Mutations in an antibody Fv modelled against a cytoplasmic protein from Bacillota

The target, a Bacillota cytoplasmic protein or one domain of it (residues cited without a prefix): MLAKFKDLREQKKAYKECVKRSKALPNDYREVYNIASRYMLNFSTNDSSVINLFPEMLDMFEMGAAEGRDVLEIVGNDVMAFCDGLLEDVSAQTWTGKMRAKMNESIHKKLGR

The starting Fv (heavy chain H: and light chain L:, each numbered sequentially): VH: QVQLQQSGAELVRPGASVTLSCKASGYAFTLLSIHWVKQTPVHGLEWIGTIFPRSGDAAYNQKFKGKAILTAGKSSSTAYMELRSLTSEDSAVYYCTGRFGPTFYWGQGTLVTVSA VL: DVVMTQTPLSLPVSLGDQASISCRSSQSLLLSNGKNSLHWYLQKPGQSPNLLIYKASNRISGVPDRFSGSGSGTDFTLKISRVEAEDLGVYFCSQSLNGMMTFGGGTKLEIK

Predicted structure:
């Protein structure tokens, strides 16, 4: 119970930091980030797997902006296809993690630990 | 642009182990999923497994469980594959391929030759 | 396991001919968003596979429009409307459901 509550609190803090970072982006980068993150949040669950992508996207956008690159050079001209690919990878990773967690839970239950 | 640079060719003896590397550049490593693929004339392209650098989780083709171990170093932006207990059947070209958004980027391949 | 079956195995053509390559999967590759998790690669001798088409019908930037992909579910086709010498090599279809990958056996496109 306490560990789960702390995780949720850490997630909210991390998300607020992402909002701060996004506001410091140049206009074109900020607009793409806002559209992409809003779109991807429609697919988020309580496990925070989608939100955990946002710091990495910001790292990439901040680097691209510092190099003077156009944001579409980084994500491609089809921004929604970029987002869909990230969501597919998150889904695959989540499936793998859930399978591993189920196996560990089964072992611990059988051993009474 | 994502670029994947693989380690050089390996000539190894049966029973040994080897570790192959795949270094990513150009984009955030933790946004990639990295797949390892074996190519031989007999079996074509075979998926070995996938490493998710963000979590460190790996998924494996059952055929390669126990043969391959996938890891990732975030600070070095490098994915690793260890091949254990090598036999002549492990002689192949091994590719890493990184998924970023809708596209897959491929390394140049690493030739592994297992010879007595 | 998703099994990918590719035909033909060898496809000899003359320059300017149309080429057609078929790929079938043992399971539907249709995703919930209406796209198909099916991709086409060309591998030239001594090179790694190069992605041509992603999600069944989407050409990668720089791929000529003479390449087109079609199909949905379990049956997919790659067409080359007018084969050029640079199109030689082995073509592979691939699926990527659930972070796994499976490849077709390949189709060698060769000039007569």

All structures and outcomes described here were computed, and none was tested by experiment.

Trial 1. H:L31P, in CDR-H1, ranked far worse than the starting design, which served as the baseline. The leucine had rested against E56, M57, M60 and L86, a largely nonpolar patch on the target's helices. With proline, the Fv could not be placed reliably. Proline has a shorter reach and restricts the backbone, so it probably left the patch unfilled or distorted the loop.

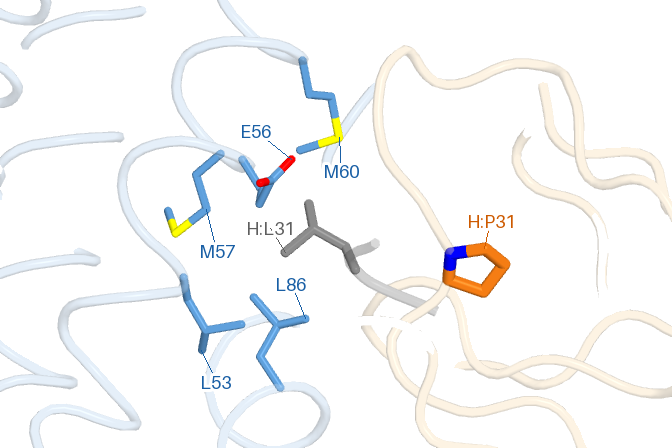
H:L31P overlaid on the baseline pose near E56, M57, M60 and L86, with the old side chain gray, the new one orange and target residues blue. In every panel, a dashed line is a polar contact in that particular model; the text follows the consensus of the predictions, so the two can differ.

Trial 2. H:R99L, in CDR-H3, scored far below the baseline. The arginine had lain along E88 and formed salt bridges with both E88 and D89, whereas the leucine variant had no dependable pose. Leucine can supply hydrocarbon surface but cannot pair with carboxylates, which suggested that this acidic site needed a positive partner.

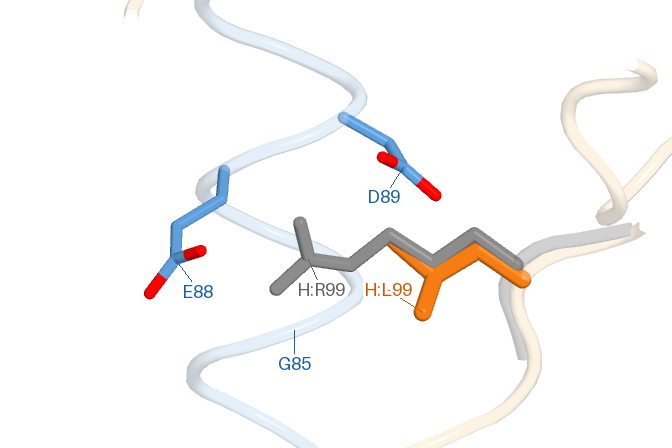
H:R99L overlaid on the baseline pose beside G85, E88 and D89.

Trial 3. L:Y54W in the framework and L:G99V in CDR-L3 together ranked far worse. The tyrosine had only grazed D78 and A81, and the glycine A92. After both were enlarged, the arrangement of the complex became uncertain. Crowding was a possible cause, but the loss could not be assigned to either mutation.

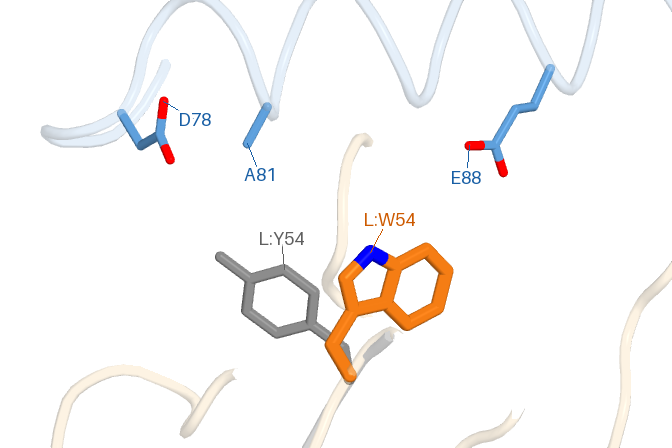
L:Y54W overlaid on the baseline pose near D78, A81 and E88.

Trial 4. L:G99F, made alone, scored far below the baseline. The faint contact of glycine with A92 gave way to an unreliable pose. Both variants with a side chain here had fared poorly, consistent with a shortage of room or a loop that needed glycine's backbone freedom.

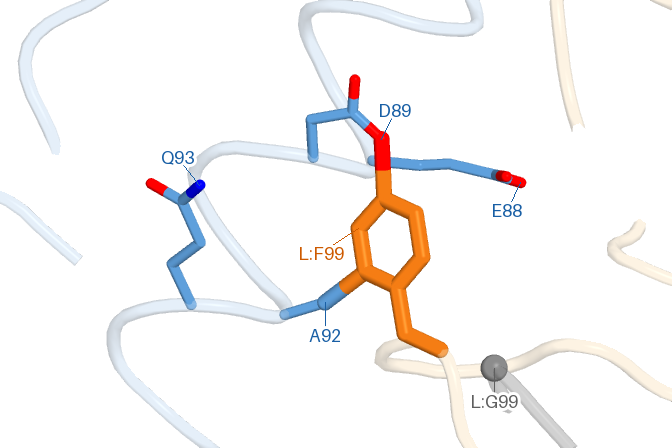
L:G99F with target residues E88, D89, A92 and Q93.

Trial 5. The CDR-H3 mutation H:G101F ranked far worse. Glycine had skimmed A81, F82 and G85, and the variant found no convincing placement. Small residues such as A81 and G85 let a loop approach a helix closely, so an added ring may have obstructed that approach.

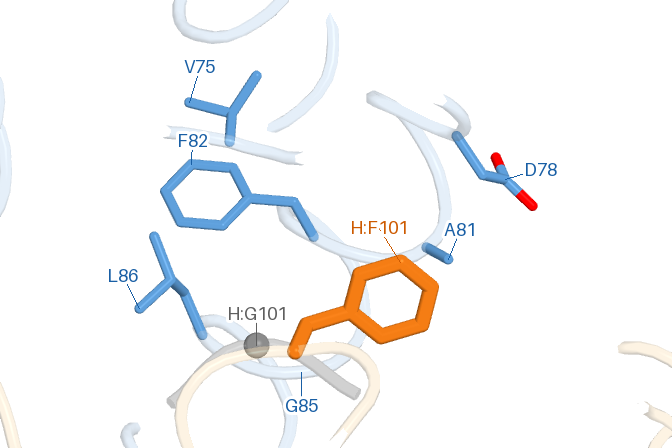
H:G101F overlaid on the baseline pose near A81, F82 and G85.

Trial 6. H:R54K, in CDR-H2, fell far below the baseline. Arginine had leaned against L53, and with lysine the complex was no longer well defined. The charge was conserved, so the broad, flat guanidinium group may have mattered, although this modest contact did not explain so large a loss.

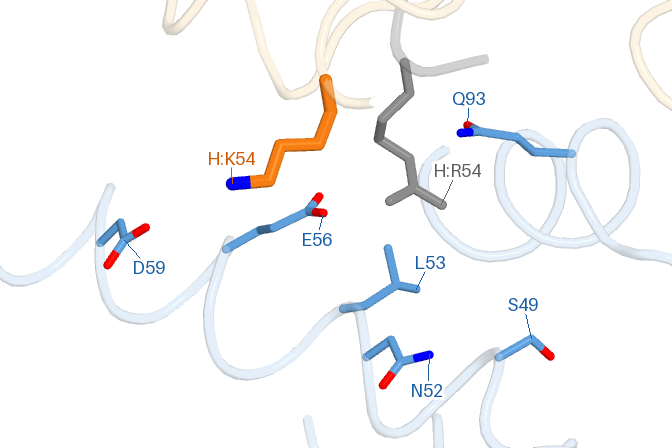
H:R54K with target residues N52, L53, E56 and D59.

Trial 7. With L:N98R in CDR-L3, the design ranked far worse. The asparagine had just brushed A92, and the arginine variant could not be positioned with confidence. The contacts offered no clear reason.

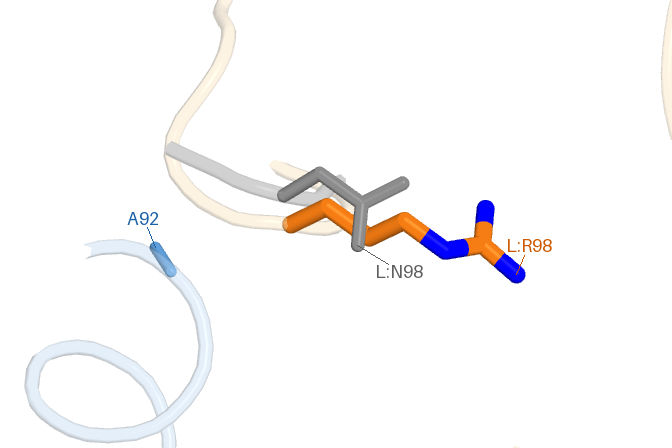
L:N98R overlaid on the baseline pose beside A92.

Trial 8. H:R99G scored far below the baseline. Glycine removed the side chain that had paired with E88 and D89, and no trustworthy pose remained. As leucine had fared similarly, the likeliest common cause was the loss of arginine's charged tip.

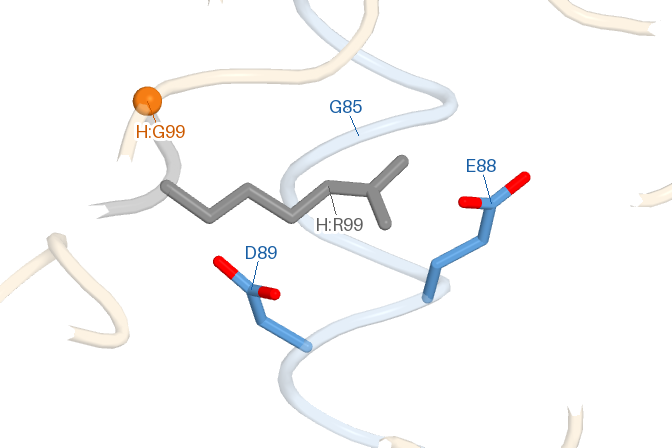
H:R99G beside G85, E88 and D89.

Trial 9. H:L31R ranked far worse than the baseline. Leucine's fit against E56, M57, M60 and L86 was replaced by an uncertain pose. Although E56 offered an opposite charge, arginine was presumably too long and polar for the methionine and leucine surface beside it.

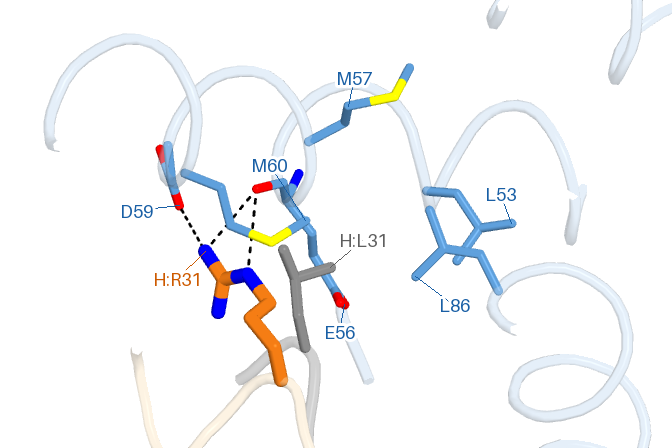
H:L31R with target residues E56, M57, M60 and L86.

Trial 10. H:L32M, in CDR-H1, ranked better and became the baseline. Leucine had made no persistent target contact, and methionine only brushed D89. The clearer change was at H:Y27, which left I74, settled against M63 and gained a hydrogen bond to E67. The flexible methionine may therefore have acted indirectly, by adjusting how the loop sat.

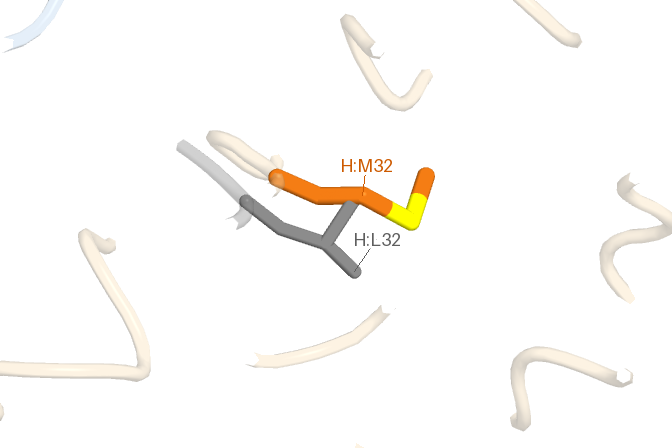
H:L32M, with no target residue close enough to be drawn.

Trial 11. The pair H:T103Y in CDR-H3 and L:M100R in CDR-L3 scored above the baseline, and both were carried forward. Neither old residue had a consistent target contact in that baseline. The tyrosine lightly touched V75 and G76, while the arginine lay against W95. Arginine suits a tryptophan ring, where it can stack and make a cation–π interaction, but neither mutation was tested alone and the credit could not be divided.

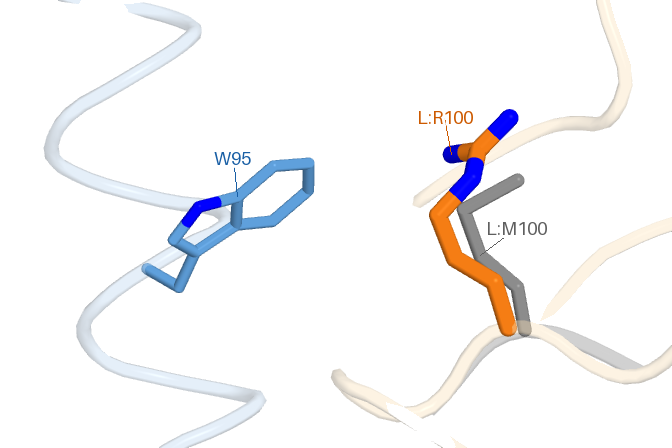
L:M100R beside target residue W95.

Trial 12. Combining H:L31F and H:S33F in CDR-H1 gave a design that ranked far worse. The pose shifted: H:F31 kept M60 but traded E56, M57 and L86 for D59 and M63, and H:F33 pressed on D89 where serine had donated a hydrogen bond. The hydrogen bonds from H:Y27 to E67 and H:T30 to E56 vanished, as did the contact of H:F52 with A92. A salt bridge from H:R54 to D59 and new packing of L:L31 on E88 and L:N33 on F43 did not compensate. The added bulk apparently pushed the Fv out of register.

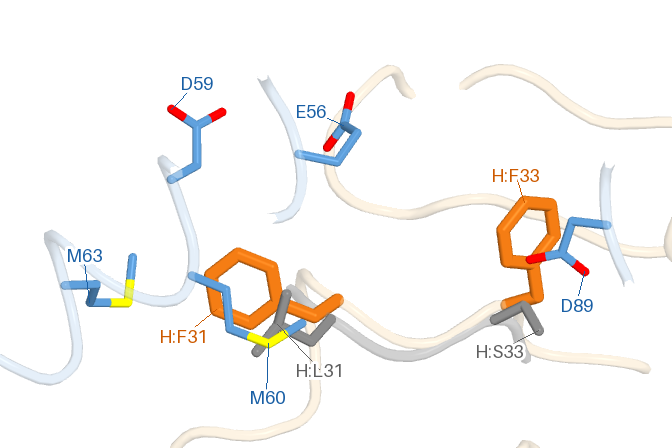
H:L31F and H:S33F near D59, M60, M63 and D89, with the baseline binder overlaid on the new pose.

Trial 13. H:L31F by itself scored below the baseline, though less severely than the pair. The ring kept leucine's partners and added L53. H:R54 gained a salt bridge to E56, and H:Q1 a backbone hydrogen bond to E73, but the hydrogen bonds from H:Y27 to E67, H:T30 to E56 and H:S33 to D89 were lost. Together with the proline and arginine results, this suggested a site matched to leucine in size and shape as well as in hydrophobicity.

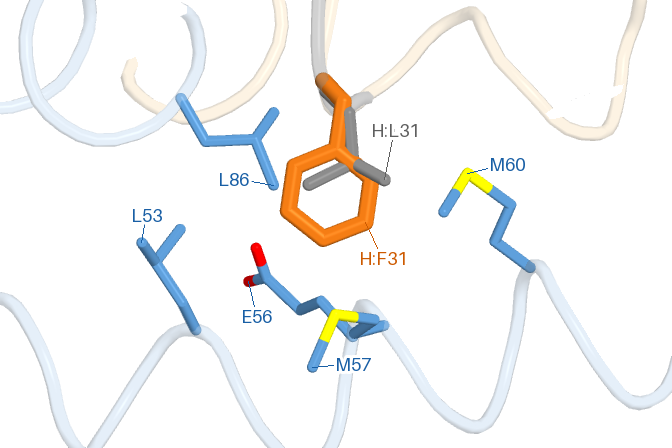
H:L31F among L53, E56, M57, M60 and L86.

Trial 14. H:A28F, also in CDR-H1, ranked better and was adopted as the baseline. Alanine had hardly reached M60, whereas phenylalanine packed against it. In CDR-H2, H:F52 gained contact with D89, and H:S55 recovered a hydrogen bond to Q93 seen in the starting design. Aromatic rings pair well with methionine, and this position evidently had room for one.

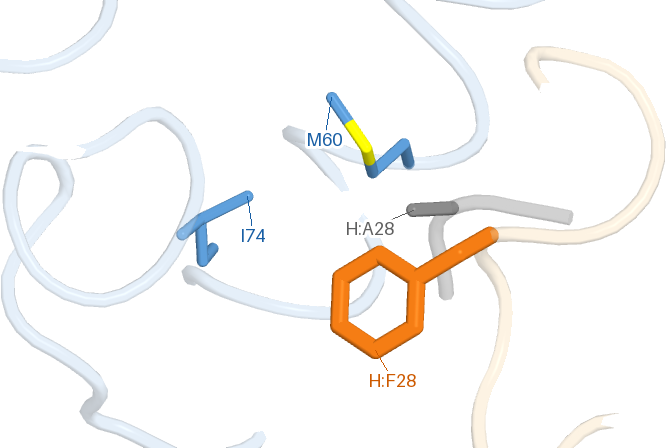
H:A28F near M60 and I74.

Trial 15. H:F100V, in CDR-H3, scored far below the baseline. Phenylalanine had spanned M60 and F82, but valine held no lasting contact with the target. H:F28 picked up D59 and M63, while H:Y27 lost M63, G64 and its hydrogen bond to E67. Valine was probably too short to fill the site, and the disturbance spread to CDR-H1.

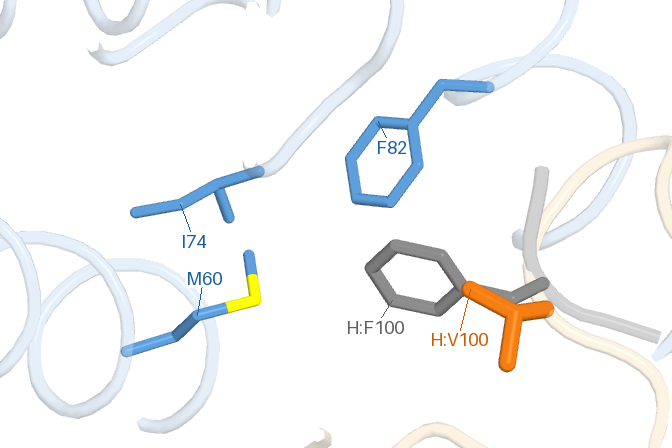
H:F100V near M60, I74 and F82.

Trial 16. The framework mutation L:Y54R ranked far worse, leaving the baseline unchanged. Tyrosine had made only glancing contact with D78, and despite that nearby acid, the arginine variant had no reliable pose. The contacts did not account for this; the tyrosine may have helped support neighbouring loops.

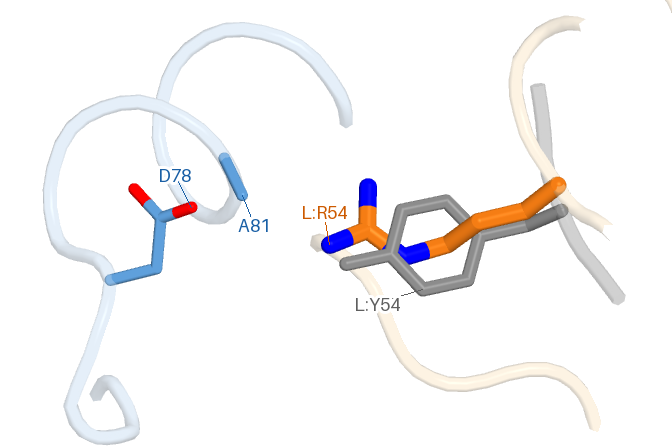
L:Y54R near D78 and A81.

The best design was that of trial 14, carrying H:A28F, H:L32M, H:T103Y and L:M100R. It ranked far better than the start and had a confidently predicted interface, although the W95 contact from trial 11 was not among its main features.

Its sequence: VH: QVQLQQSGAELVRPGASVTLSCKASGYFFTLMSIHWVKQTPVHGLEWIGTIFPRSGDAAYNQKFKGKAILTAGKSSSTAYMELRSLTSEDSAVYYCTGRFGPYFYWGQGTLVTVSA VL: DVVMTQTPLSLPVSLGDQASISCRSSQSLLLSNGKNSLHWYLQKPGQSPNLLIYKASNRISGVPDRFSGSGSGTDFTLKISRVEAEDLGVYFCSQSLNGRMTFGGGTKLEIK

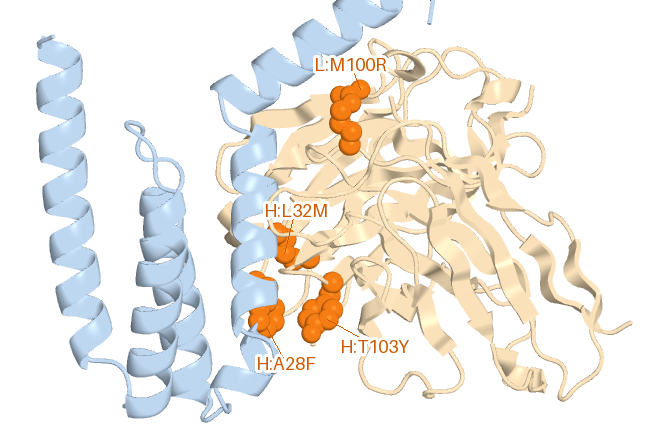
The final complex, with the target pale blue, the binder pale orange and side chains that differ from the start shown as orange spheres.

The predictions favored a close nonpolar fit around the target's M60: leucine at H:31 against M57, M60 and L86, phenylalanine at H:100 across M60 and F82, and another ring at H:28. They also favored arginine at H:99 for the acidic pair E88 and D89, and arginine over lysine at H:54 beside L53 and E56. Around these positions, the best model held hydrogen bonds from H:Y27 to E67 and R69, H:T30 to E56, H:S33 to D89 and H:S55 to Q93. It added salt bridges from H:D57 to K98 and L:K55 to E88, with H:F52 lying on D89, A92 and Q93 and H:P102 on A81.

The predictions disfavored proline, charge or extra bulk at H:31, a small side chain at H:100, neutral residues at H:99, large replacements for H:G101 or L:G99, and arginine at L:54 or L:98. Light contact was no guarantee of free space, and the gains came from mutations at the margins that preserved the central packing and salt bridges.